The target was a PepSY domain-containing protein from Mesorhizobium sp. YM1C-6-2.

Target sequence: MTANPAPAQNFCAARAEMVKSLADKFKENPTAVGQIDGSAVIEVFVSEKGSWTILATDTNGQSCVVSAGEGFEFNVAALGEGA

Starting nanobody, numbered sequentially along the chain: QVQLQESGGGLVMTGGSLRLSCAVSGRTSRIIGNAWFRQAPGKEREFVSGMNLLFDETYSADSVKDRFTISRDKTKNTVYLQMNSLKPEDTAVYYCAALYFRYASSMTRASDMDYWGQGTQVTVSS

In silico complex, binder last:
Amino acid sequence: MTANPAPAQNFCAARAEMVKSLADKFKENPTAVGQIDGSAVIEVFVSEKGSWTILATDTNGQSCVVSAGEGFEFNVAALGEGA
Amino acid sequence: QVQLQESGGGLVMTGGSLRLSCAVSGRTSRIIGNAWFRQAPGKEREFVSGMNLLFDETYSADSVKDRFTISRDKTKNTVYLQMNSLKPEDTAVYYCAALYFRYASSMTRASDMDYWGQGTQVTVSS
């Protein structure tokens, strides 16, 4: 039961502002991108210490945080393809 | 694990001022939001003021706008609520809360907060 659905607007900004904030606050830089149904993208930002943030960016250039955490690891098979 | 401890509550006269403190300790590196909520007897806990640490933006409920100011001392990991021009309707237990940022979340919803303090009583007398 949801009392009043509210968008997660507090953690949305223009992509450039979001990228700067992630780099400044968490030393997280863009590491991967995926397309959402042709109109939006997700981006994974990762730091050297393994902290991570996933952004979704719409066609207007607004980025919102989808999820974040620590302990990021790549699957070895996936790393082998790109390098 | 994050621990929050409020202090600075007490009795104050109408029109007076009070500064609440919230000491934040533990694994604080991924806390990206701090907020103050309050709960009067028989009422639900309500948002008072918050700070988005990702963009250094602050928000306040309309009822306290221009009277209450949230701030943070980054070096002490301490969050403050400066309360001016206090009114009897500000009487409540004030809670400090923190948002750890794991899912699309709101700074103004109590159910989205990950950690809570024990609360400090503020009583405003006529």

All structures and binding effects described here were computed, and none was measured in an experiment.

## Candidate 1: R30Y

With R30Y, the nanobody ranked lower than the starting design. The swap replaced a flexible, positive CDR1 side chain with a neutral aromatic one. Neither version was placed reliably on the target, so contacts could not explain the drop.

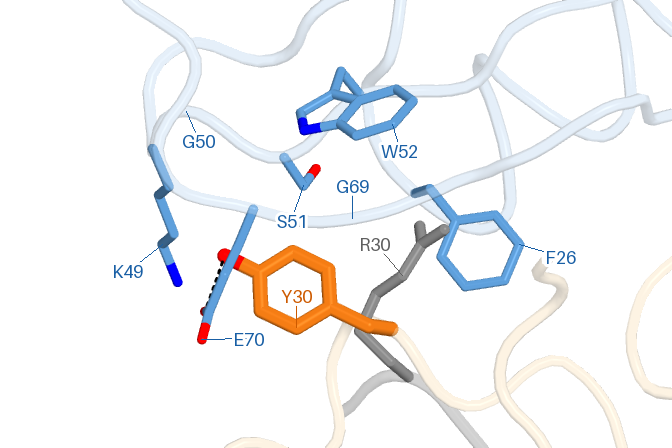
R30Y near target Phe26, Ser51 and Glu70, with the old side chain gray, the new one orange and target residues blue. In every panel, a dashed line is a polar contact in that particular model; the text follows the consensus of the predictions, so the two can differ.

## Candidate 2: I32A

I32A left the ranking about level. It trimmed a branched CDR1 side chain to a methyl group, and the binding position remained uncertain.

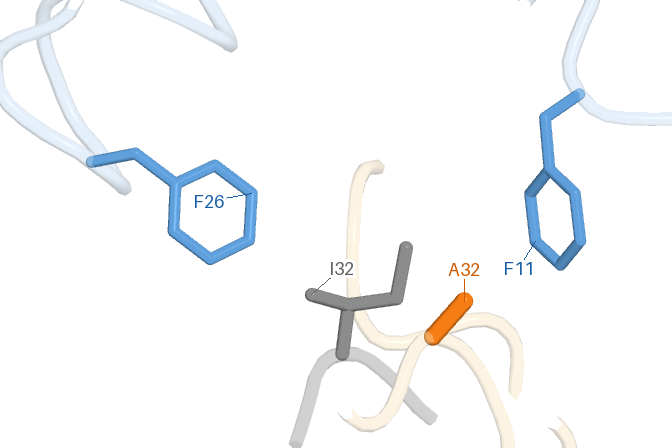
I32A beside target Phe11 and Phe26.

## Candidate 3: S29W/N52W/L54Q

The predicted effect of S29W/N52W/L54Q was negative. Bulky tryptophans entered CDR1 and CDR2, and a CDR2 leucine became a polar amide. No dependable geometry emerged to single out a cause.

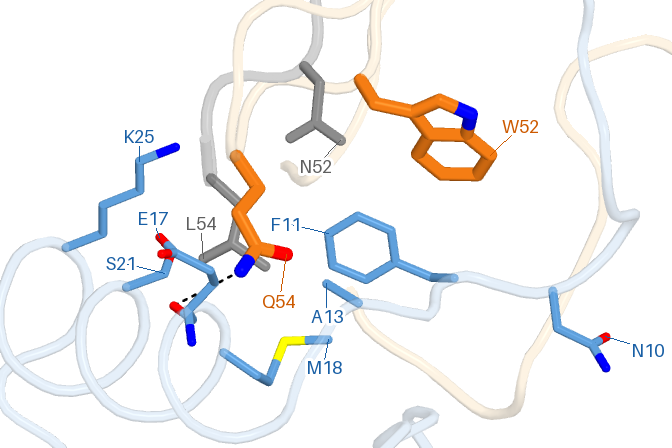
L54Q and N52W with target Asn10, Phe11, Met18 and Ser21.

## Candidate 4: F101Y

F101Y made little difference to the prediction. It added a hydroxyl to a CDR3 ring without settling where the nanobody sat.

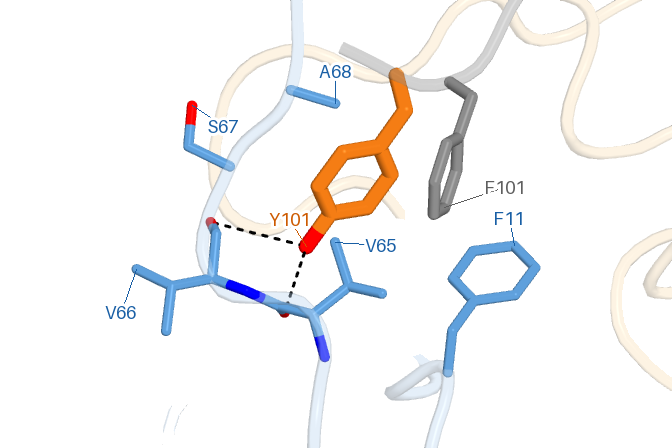
F101Y near target Phe11, Val65 and Ala68.

## Candidate 5: F101L/R102K

F101L/R102K ranked alongside the start. These CDR3 swaps kept position 101 hydrophobic and position 102 positive, and the interface stayed unresolved.

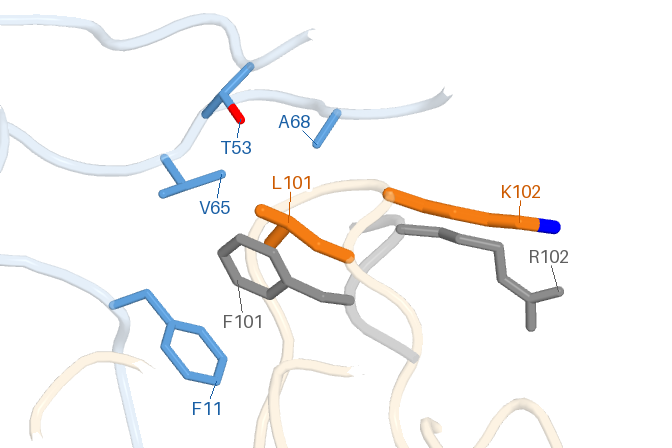
F101L/R102K with target Phe11, Thr53, Val65 and Ala68.

## Candidate 6: L54I

L54I came out behind in the prediction. Isoleucine branches closer to the backbone than leucine, so shape may have mattered at this CDR2 position, though there were no trustworthy contacts to confirm it.

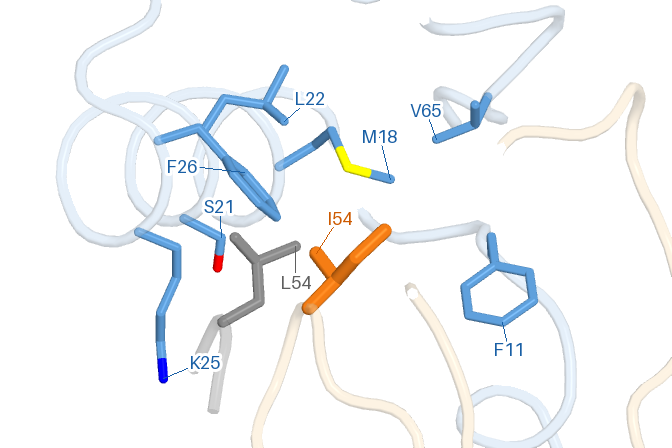
L54I among target Phe11, Met18, Ser21 and Lys25.

## Candidate 7: N52L/L54V/F101G

N52L/L54V/F101G ranked lower. CDR2 lost an amide and gained a shorter side chain at 54, while CDR3 lost a ring. Placement was again too uncertain to show why it fell.

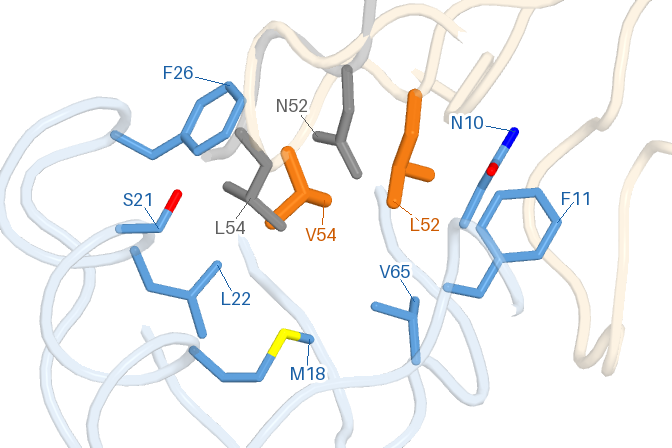
L54V and N52L near target Asn10, Phe11 and Met18.

## Candidate 8: L99I/F101D

The predicted effect of L99I/F101D was roughly neutral. Rebranching one CDR3 side chain and making another acidic yielded no defined interface, and the starting design remained the current lead.

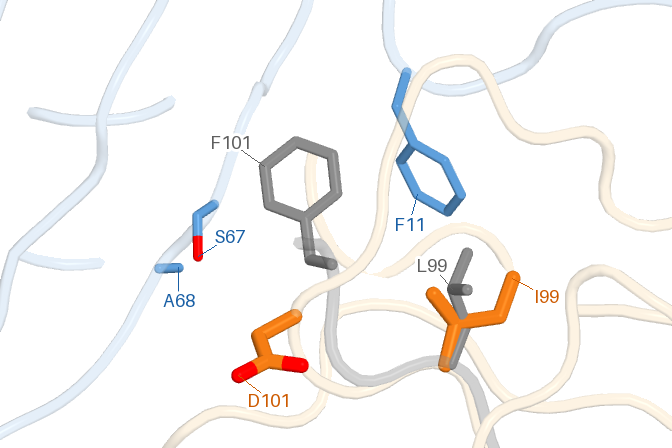
F101D and L99I near target Phe11, Ser67 and Ala68, with the old binder laid onto the new pose.

## Candidate 9: F101L/M107I

F101L/M107I came out ahead in the prediction and became the current lead. The nanobody now had a credible position on the target. In CDR3, Leu101 rested against the target's strand residue Val65. Ile107 lay against target loop residues Asn10 and Phe11, with a backbone hydrogen bond to Asn10.

Both aliphatic side chains plausibly suited these largely nonpolar contacts. Leu101 had brought no gain alongside Lys102, but neither swap was tested alone.

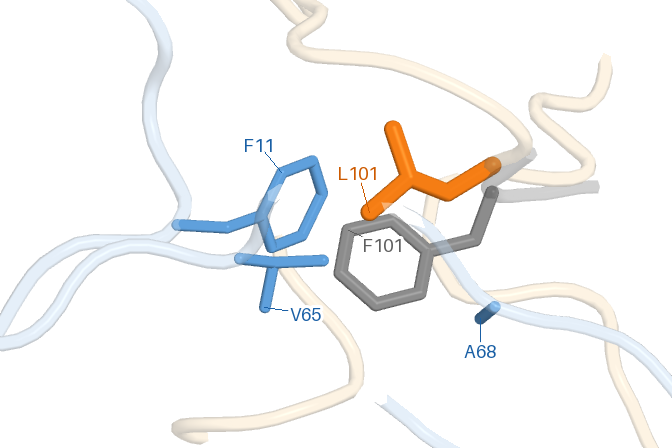
F101L with target Phe11, Val65 and Ala68.

## Candidate 10: D56P/I107R

With D56P/I107R, the modelled interaction got much weaker, and the nanobody's placement became uncertain again. In the current lead, CDR2 Asp56 formed a salt bridge with Lys25 on the target helix. Proline could not supply that charge, while arginine put a charge where Ile107 had met the target's Phe11 ring. Either swap could have caused the loss.

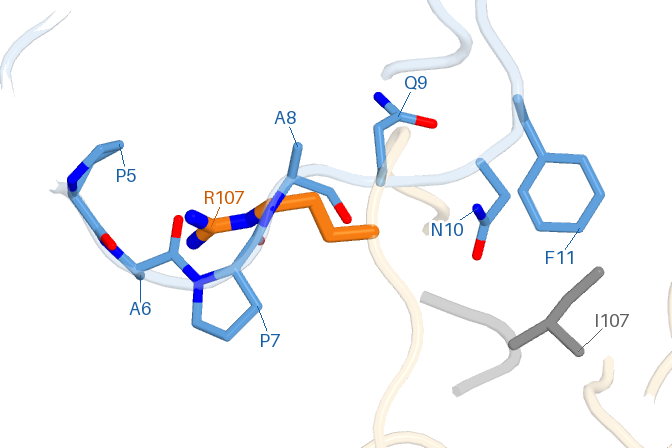
I107R near target Gln9, Asn10 and Phe11, with the variant laid onto the earlier design's pose.

## Candidate 11: Y103G/A104P/S106V

Y103G/A104P/S106V ranked higher, and these CDR3 swaps were carried forward. Tyr103 had only grazed target Val66, whereas Gly103 lightly brushed the stretch from Val65 to Ala68. Pro104 kept alanine's contact with target Gln9 and leaned on Val66, but lacked the amide hydrogen and lost the backbone bond to that residue. Val106 exchanged serine's hydrogen bond to target Asn10 for contact with Ala8.

Binder Ser105 also reached target Phe11, while binder Arg30, Tyr100 and Arg102 lost hydrogen bonds. A better-fitting loop may have outweighed those losses.

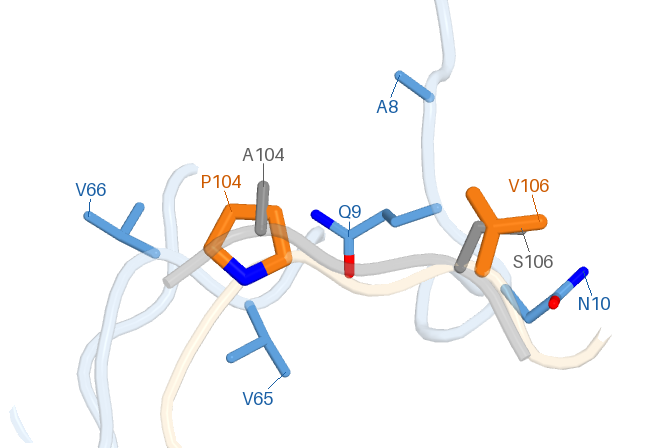
A104P and S106V beside target Ala8, Gln9, Asn10 and Val66.

## Candidate 12: I32L/L54M/L101D

I32L/L54M/L101D fell behind the current lead in the prediction. Leu32 retained contact with target Phe11 and Phe26. Met54 kept Phe11 and the backbone bond to target Ser21, and reached toward Met18, Leu22 and Val65. Asp101, however, gave up leucine's close contacts with target Phe26, Val65 and Ala68 and only skimmed the strand.

Binder Leu53 and Arg102 also lost backbone bonds. A carboxylate at a hydrophobic patch was a plausible cost, one that candidate 8, lacking a defined interface, may not have exposed.

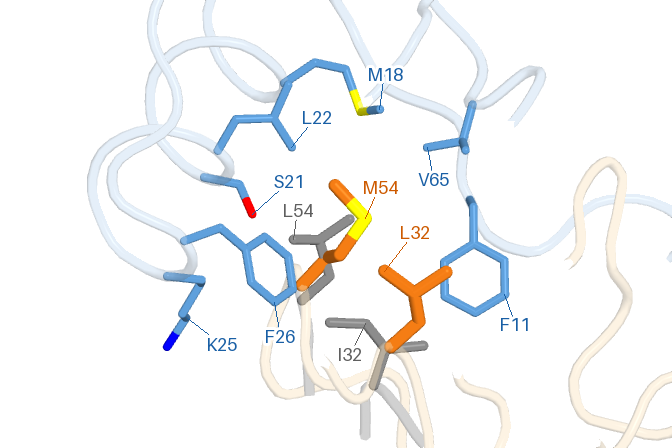
L54M and I32L with target Phe11, Met18, Leu22 and Phe26.

## Candidate 13: I32A

On this background, I32A made the modelled interaction stronger and was kept. Alanine still touched target Phe11 but no longer Phe26. Binder Leu101 gained contact with Phe11, Leu54 with target Lys25, and Arg30 with target Ser51, although Pro104 left target Val66.

The smaller side chain probably let its neighbors settle closer. The same swap had been neutral in candidate 2, so its value depended on the surrounding design.

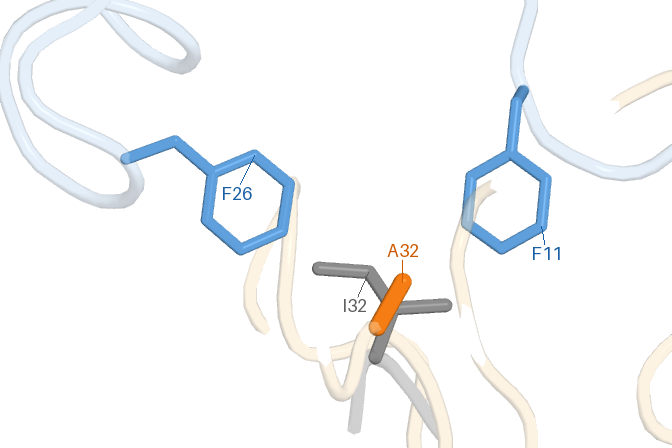
I32A next to target Phe11 and Phe26.

## Candidate 14: I31L/S105Q

The predicted effect of I31L/S105Q was positive, making it the current lead. Local contacts hardly explained this. CDR1 Leu31 grazed target Phe26 as isoleucine had, and CDR3 Gln105 kept serine's backbone bond to target Asn10 and contact with Phe11.

Elsewhere, binder Arg30 gained a salt bridge with target Glu70. That may have offset the new approach of binder Glu57 to the like-charged target Glu17.

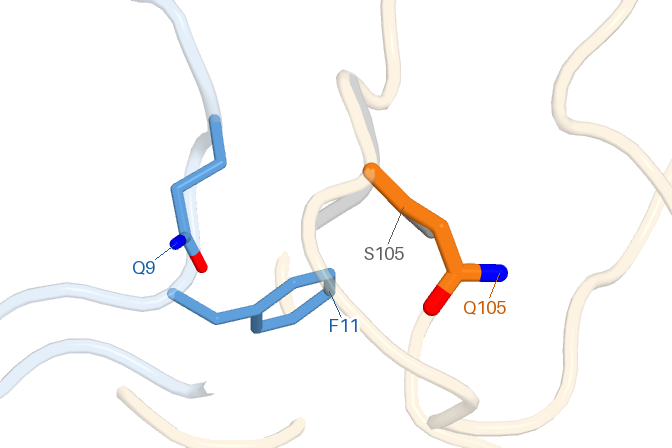
S105Q beside target Gln9 and Phe11.

## Candidate 15: L31Y/P104L

L31Y/P104L ranked lower. Tyr31 remained marginal to target Phe26, while Leu104 lost proline's contact with target Gln9 and only brushed Val65 and Val66. Binder Gln105 lost target Phe11, and Arg30 its salt bridge to target Glu28, despite new CDR1 contacts with target Gly69 and Glu70. Proline's rigid ring may have helped hold CDR3 in shape.

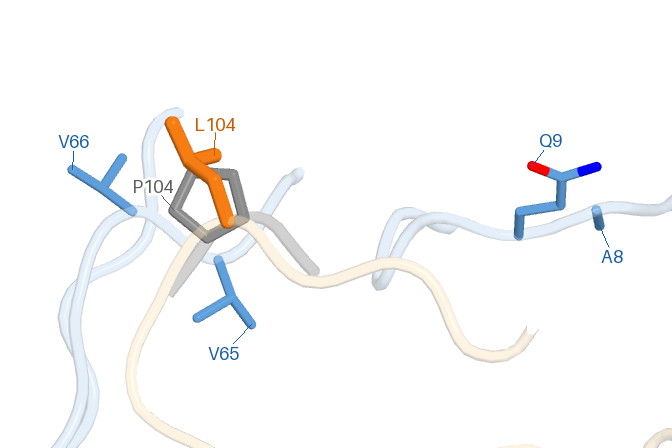
P104L near target Ala8, Gln9, Val65 and Val66.

## Candidate 16: T108R

T108R left the modelled interaction essentially unchanged and was not kept. Both side chains at this CDR3 position merely brushed target Asn10, suggesting a peripheral site.

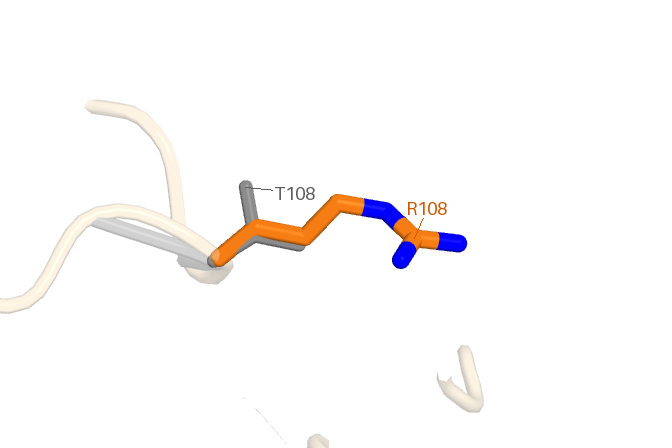
T108R, with no target residue close enough to be drawn.

## The overall best design

Candidate 14 ranked far higher than the start and had a confidently predicted interface. It carried I31L/I32A/F101L/Y103G/A104P/S105Q/S106V/M107I.

Final sequence: QVQLQESGGGLVMTGGSLRLSCAVSGRTSRLAGNAWFRQAPGKEREFVSGMNLLFDETYSADSVKDRFTISRDKTKNTVYLQMNSLKPEDTAVYYCAALYLRGPQVITRASDMDYWGQGTQVTVSS

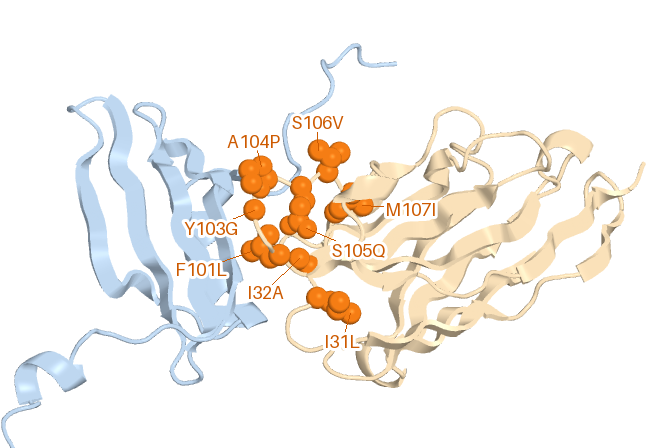
The final complex, with the target pale blue, the binder pale orange and side chains differing from the start as orange spheres.

## What the target wanted

The predictions favored a mostly hydrophobic enclosure of target Phe11, built from binder Ala32, Asn52, Leu54, Phe55, Leu99, Leu101, Gln105 and Ile107. They preferred a small side chain at 32, and the best design had aliphatic ones at 101 and 107. Leu54 and Phe55 also covered the target helix, while Pro104 and Val106 met target Gln9.

Polar contacts surrounded this core. Binder positions 105 and 107 made backbone bonds to target Asn10, and 102 to Ala68. Acidic binder Asp56 paired with target Lys25, basic Arg27 with Glu70, and Arg30 with both Glu28 and Glu70.

The predictions argued against replacing binder Arg30 or Leu54. With less certainty, since those swaps came in groups, they also disfavored charge at 101 or 107 and the loss of Asp56 or Pro104.